# Fitting a minibinder to a GntR-type protein

A methionine lies among small alanines on a helical face of the target, a bacterial HTH gntR-type domain-containing protein. Its flexible, nonpolar side chain forms part of the site covered by an 86-residue minibinder. All structures and outcomes here are computed predictions, and none has been tested by experiment.

Target sequence: MKTIQDDTLAVRISRALAERIISGAIEPGAKLRQDHVAAEFNASHVPVREAFRRLEAQGLVVSEPRRGVRVAGFSPQEVREVAEMRASLESLALRHAFPHLTPAILDAAEVMVRAGDQAGSVQAWEEANRAFHRTILAPCAMPRLLGAIDDLQAASARFLFSGWRAEWDAPTDRDHRAILLALRARDGEKAATILARHVQRIGQSGHAPMPPRRPIGVR

Starting binder: GMKDLIKSLKKLKKILEKEDDITKKIMLILAKLFIKSLTGEADGEHPLTPEEMLNIVEAVFKDKPDNENVQELFKIMEEVVEVDKQ

Predicted starting complex, target first:
Amino acid sequence: MKTIQDDTLAVRISRALAERIISGAIEPGAKLRQDHVAAEFNASHVPVREAFRRLEAQGLVVSEPRRGVRVAGFSPQEVREVAEMRASLESLALRHAFPHLTPAILDAAEVMVRAGDQAGSVQAWEEANRAFHRTILAPCAMPRLLGAIDDLQAASARFLFSGWRAEWDAPTDRDHRAILLALRARDGEKAATILARHVQRIGQSGHAPMPPRRPIGVR
Amino acid sequence: GMKDLIKSLKKLKKILEKEDDITKKIMLILAKLFIKSLTGEADGEHPLTPEEMLNIVEAVFKDKPDNENVQELFKIMEEVVEVDKQ
């Protein structure tokens, strides 16, 4: 059994760094230095390495020989791939959730749509968007599927926060409302189709963010 | 009892109203919905069951386990489910 102190610290470091990476506070291509992270969290290098391994397992960082650990970049192809995987997996989850979506659950989902309509930033909109998707999908009760969806949704949030689309307005989210209307009409297949199309729009063309320039160190 | 749990949820709602963070706004919206469901004040709306409330909180906030207000909401909803089983 691992000690609670060591496991908890590595988990806390990885969670804090993941939030910064997903939000764009640490840009794609940025180097993560063990000594700087250790100093920030008042930790030894052991829990820091474990945190980096956890981030790499999530696809948020890459470990490269001679270049250390860096925030993972992404390409238009990767954005399209994530969108296609999300569309397929979320449609599957929604079809399995559909028999369990009561009017009360749909009322809860509707308040998430309204919160997103009133979002003052892309970050606020994405959090309301995640809440909406989680509310309508969780009743599928398929934890492996929901876990995979969570990872892909984090990647999509990261694309959005990094400026994958150059301009963002606080959207009127007609797709979320159309999904809800189909669900209230008990048309689960239409809802799944609209959801898939909604997610696929993330994969449409844009630009991967440029890695930050770093000065070459001594030598 | 359930009345004490509703009071705890109303206290949490007041705390959430004081801040402008989107996570707290989402918790506030859910807290309002849960209070309406538990008190029977939902005019023409469908009340959530205690199990549905807990499942929504678990789903929505699964990646915020260290947030103090999320932890408090989880504790309240877990107790609501337990009281409802009695």

That methionine is the target's M112. The binder's second helix lies across it, the following loop meets target P103, A104 and I105, and the third helix and the loop beyond it reach target R130, R134 and D150. Each mutant makes one swap in the best binder so far, called the incumbent, and is compared with it.

## 1. I26H

Would I26H be a gain or a loss for predicted binding?

Prediction: A large loss. Binder I26, in the second helix, rests against target M112 and E127. With histidine there, the binder can no longer be placed with confidence. A polar ring is probably a poor substitute for a branched hydrocarbon beside methionine. The starting design remains the incumbent.

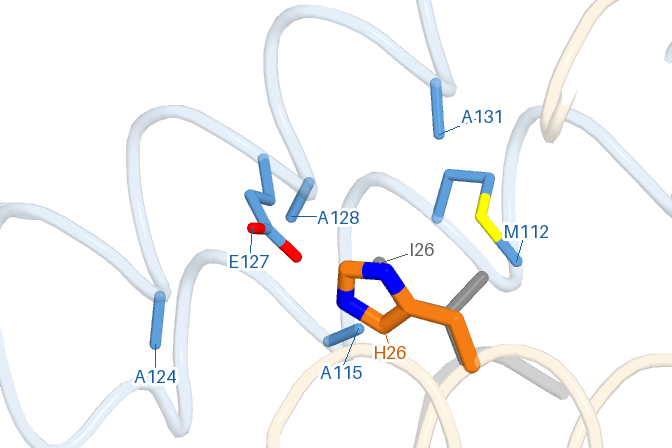
I26H near target M112 and E127, with the old side chain gray, the new one orange and target residues blue. The close-ups each come from a single predicted structure, whose polar contacts are dashed; the text goes by what most predictions agree on, which may be fewer bonds.

## 2. H46Y

Is H46Y worth making in the binder?

Prediction: Probably not; binding is expected to fall sharply. The binder's loop residue H46 sits against target P103 and A104, and the tyrosine mutant has no reliable pose. The longer aromatic side chain may not fit where this target helix begins, though there are no new contacts to confirm that. H46 stays.

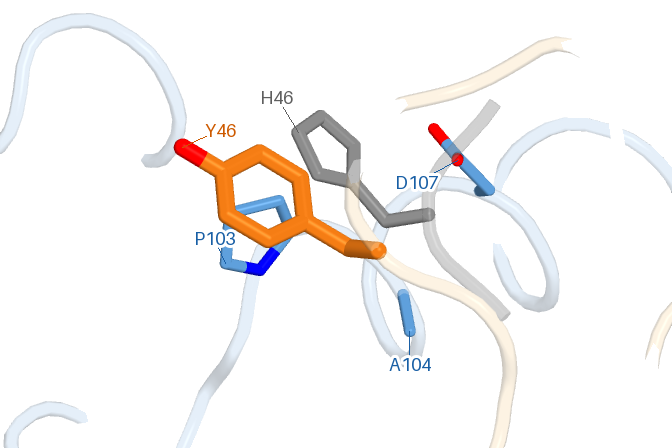
H46Y, laid onto the earlier design's pose, beside target P103, A104 and D107.

## 3. P47R

Is modelled binding preserved, improved or reduced following P47R?

Prediction: Greatly improved. Proline and arginine alike only graze target A104, but the surrounding loop changes. Binder E45 now meets target P103 and forms a backbone-to-backbone hydrogen bond with A104, while binder I22 reaches target A115. Binder H46 leaves target A104, and hydrogen bonds from binder E52 to target T102 and from the binder's V60 backbone to target R134 disappear.

Proline restricts backbone angles, so its removal plausibly lets the loop settle into a better position. This mutant becomes the incumbent.

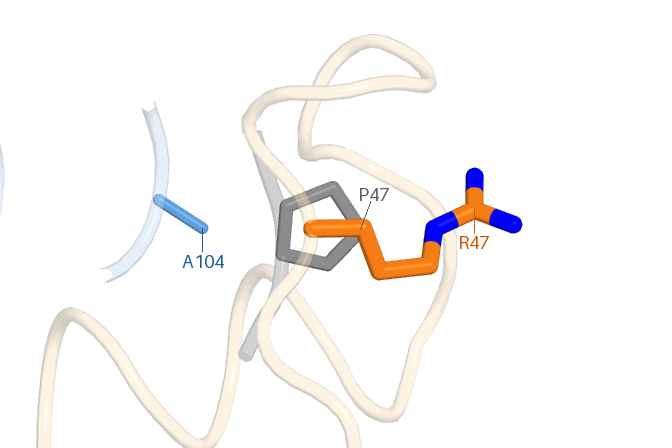
P47R beside target A104.

## 4. L30W

Is L30W expected to be a poorer binder than the incumbent?

Prediction: Yes, a far poorer one. Binder L30, in the second helix, leans on target M112. Tryptophan keeps that contact and adds target A108 and T135, and the binder's V60 backbone regains its hydrogen bond to target R134. Touching more need not mean fitting better: the bulky indole probably crowds the space between the helices. L30 is kept.

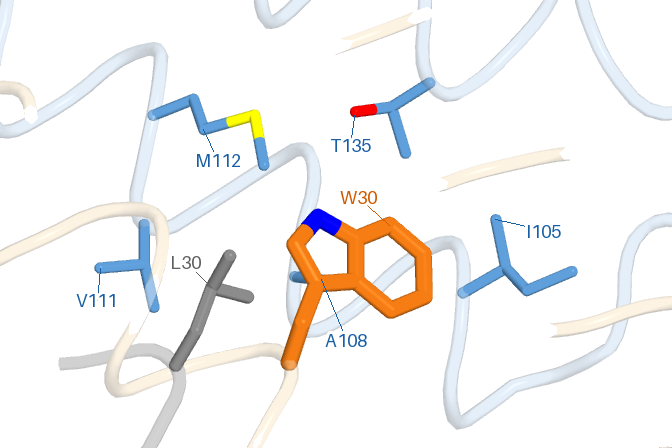
L30W among target A108, M112 and T135.

## 5. K25E

Would K25E bring a gain or a loss in computed binding?

Prediction: A loss. Binder K25, in the second helix, brushes target Q118, whereas glutamate finds no lasting partner. The shorter reach or reversed charge may be responsible, but so faint a contact does not settle the cause. The swap is dropped.

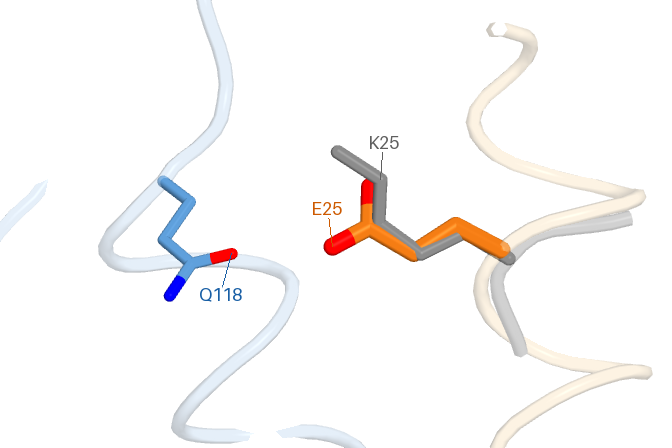
K25E near target Q118.

## 6. I22F

Consider I22F for the binder. Is it worth it?

Prediction: Not for binding; little change is expected. Binder I22, early in the second helix, lies against target A115, A124 and E127. Phenylalanine keeps these and adds target A128, while binder H46 picks up target D107. This alanine-rich surface seems to accept a ring without rewarding it. The incumbent stands.

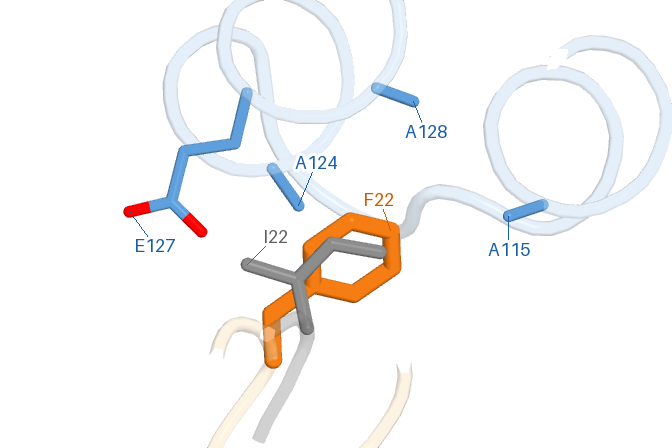
I22F with target A115, A124, E127 and A128.

## 7. L30V

Does L30V preserve, improve or reduce predicted binding?

Prediction: Binding is preserved. The shorter valine only skims target M112, where leucine makes firm contact. Elsewhere, binder I26 gains contact with target E127 and binder I22 loses target A115. Taken with L30W, this suggests that position 30 tolerates a little empty space much better than extra bulk. The incumbent keeps leucine.

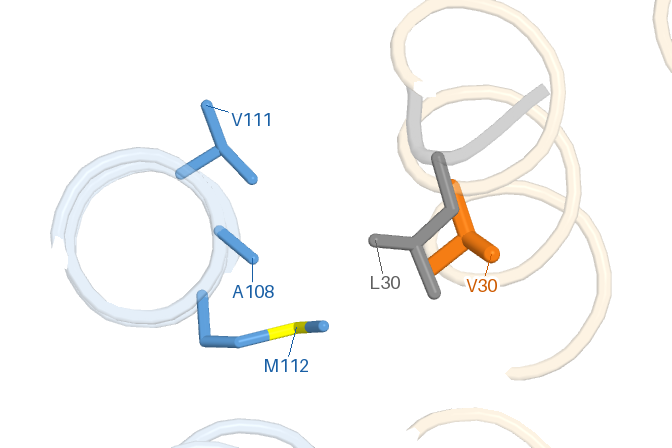
L30V beside target A108, V111 and M112.

## 8. L48V

Is L48V modelled as a poorer binder than the incumbent?

Prediction: Yes, much poorer. The binder's loop residue L48 nestles against target A104 and I105. Valine meets target T102 and I105 instead, and the whole binder shifts. Binder E45 and H46 both leave target P103, and E45 loses its backbone hydrogen bond to target A104. New contacts from binder I22, I26 and I29 to target A128, A131 and A108, respectively, do not compensate.

The same shortening that is harmless at position 30 is costly here, probably because leucine's reach holds the loop in register. L48 stays.

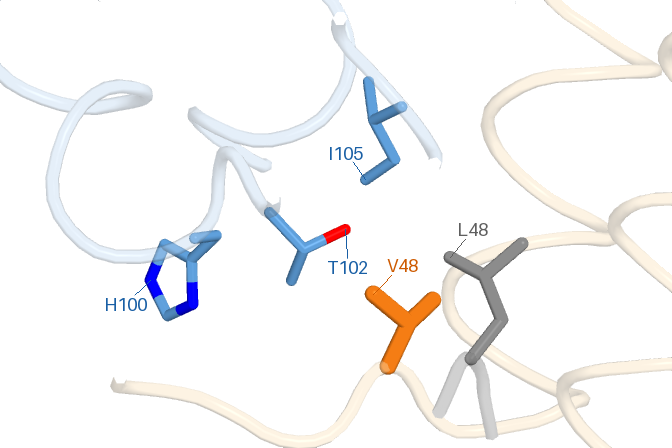
L48V near target T102 and I105, with the old binder laid onto the new pose.

## 9. E45R

Would E45R be a gain or a loss for expected binding?

Prediction: Neither one. Binder E45 touches target P103 and bonds through its backbone to A104, while arginine only brushes them. Meanwhile, binder H46 meets target D107 and binder E58 forms a salt bridge with target K2. These additions may offset the looser loop contact. The swap is not carried forward.

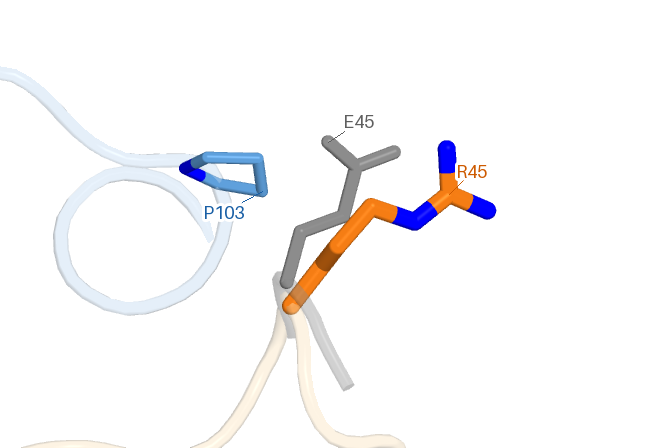
E45R next to target P103.

## 10. I29G

Is the I29G swap worth making?

Prediction: Probably, yes. A gain in binding is predicted. Binder I29, in the second helix, presses on target V111, which glycine hardly reaches. However, binder I22 gains target A128 and binder L30 gains target A108. Glycine usually costs a helix some stability, but removing this side chain may let its neighbors seat more closely. The new incumbent carries both P47R and I29G.

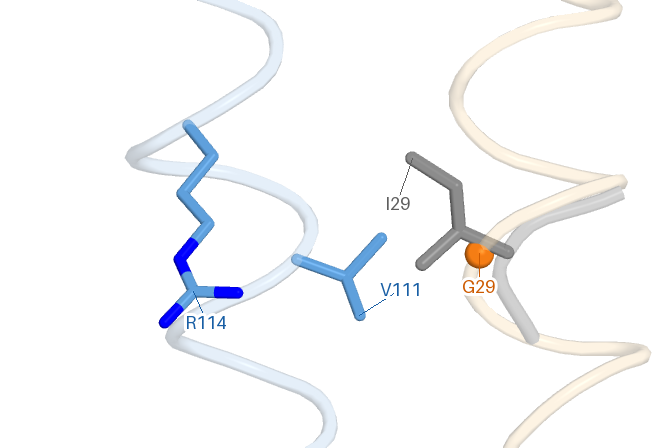
I29G near target V111 and R114.

## 11. I56V

Is computed binding preserved, improved or reduced following I56V?

Prediction: Preserved. At this position in the binder's third helix, both isoleucine and valine make only glancing contact with target A108. Binder K62 also loses its packing against target D150. The missing carbon seems to contribute little to the interface, and the incumbent is unchanged.

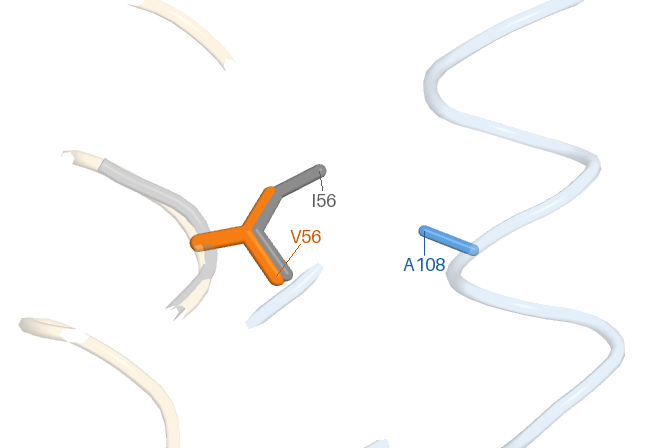
I56V beside target A108.

## 12. I22F with G29 in place

Is I22F predicted to bind more poorly than the present incumbent?

Prediction: No, about equally. Phenylalanine retains isoleucine's contacts with target A115, A124, E127 and A128, and extends to A119. Binder K25 now meets target A115 and hydrogen-bonds to Q118, and binder I26 touches target E127. Once again, broader contact around this end of the helix brings no clear benefit, so I22 remains.

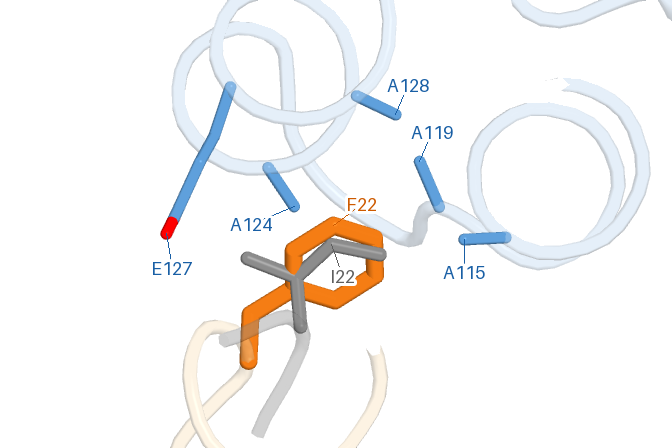
I22F among target A115, A119, A124, E127 and A128.

## 13. I22P

Would I22P mean a gain or a loss in modelled binding?

Prediction: Neither. Proline gives up isoleucine's contacts with the target alanines and scarcely reaches target E127, which binder I26 now contacts. Proline is often tolerated near the start of a helix, and the lost packing appears dispensable. The incumbent holds.

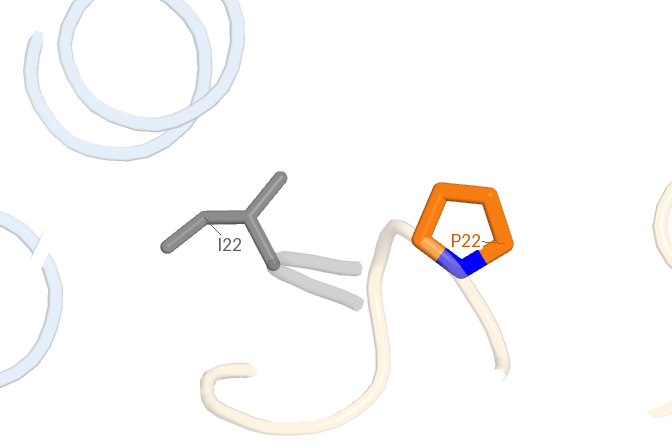
I22P, with the old binder laid onto the new pose and no target residue close enough to draw.

## 14. I22V

What about I22V for the binder: is it worth it?

Prediction: Not for binding, which is expected to stay about level. Valine keeps target A124 and E127 but lacks isoleucine's contacts with A115 and A128. Binder P65 and Q71 meet target I4 and Q5, respectively, while binder K62 no longer rests against target D150. Position 22 appears largely indifferent to side-chain size, and the swap is left behind.

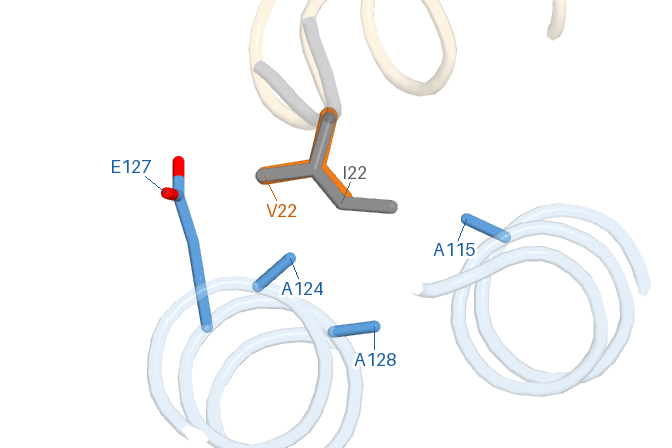
I22V with target A115, A124, E127 and A128.

## 15. F74A

Is F74A expected to be a poorer binder than the incumbent?

Prediction: No, a roughly equivalent one. Binder F74, in the fourth helix, has no persistent contact with the target, and alanine only grazes target I4. The position seems peripheral to the interface, although this does not establish whether the ring matters for the binder's own stability. F74 is retained.

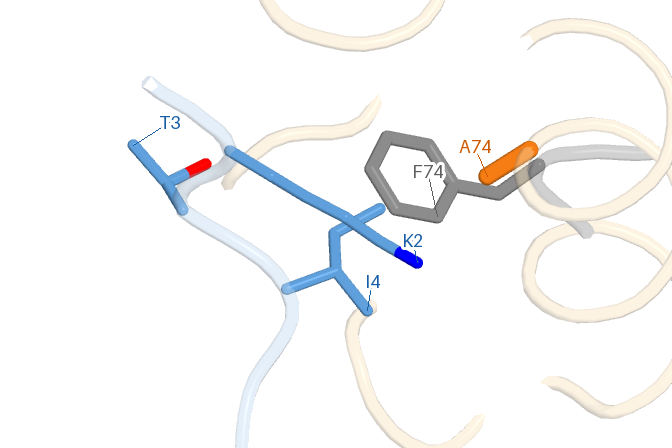
F74A near target K2, T3 and I4.

## What the predictions favor

The best design overall carries P47R and I29G. It is predicted to bind far better than the start, with a confidently modelled interface.

Final binder: GMKDLIKSLKKLKKILEKEDDITKKIMLGLAKLFIKSLTGEADGEHRLTPEEMLNIVEAVFKDKPDNENVQELFKIMEEVVEVDKQ

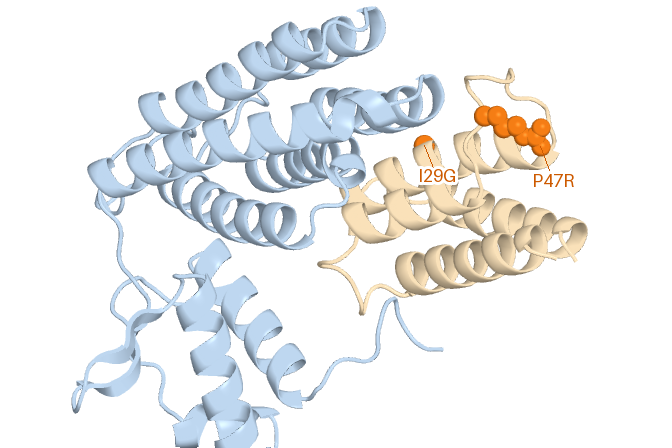
The final complex, with the target pale blue, the binder pale orange and the P47R and I29G positions shown as orange spheres.

At the center, the predictions favor medium-sized nonpolar side chains. Binder I26, L30 and V60 surround target M112, and binder L33 covers target D107, A108 and V111. Position 30 accepts leucine or valine, glycine is preferred to isoleucine at 29, and position 22 tolerates every replacement tried.

In the binder's loop, they favor leucine at 48 against target A104 and I105, and histidine at 46, which meets target P103 and hydrogen-bonds to D107. Arginine outperforms proline at 47, probably by freeing the backbone.

Polar partners complete the modelled interface, though no swap tests them. Binder T23 hydrogen-bonds to target E127, and salt bridges join binder K64 to target E127, binder K62 to target D150, and binder D63 to target R130 and R134.

The binder swaps to avoid, on these predictions, are histidine at 26, tryptophan at 30, tyrosine at 46, valine at 48 and, less severely, glutamate at 25. This target appears to want an uncrowded nonpolar helix face over its methionine, with a well-seated loop alongside.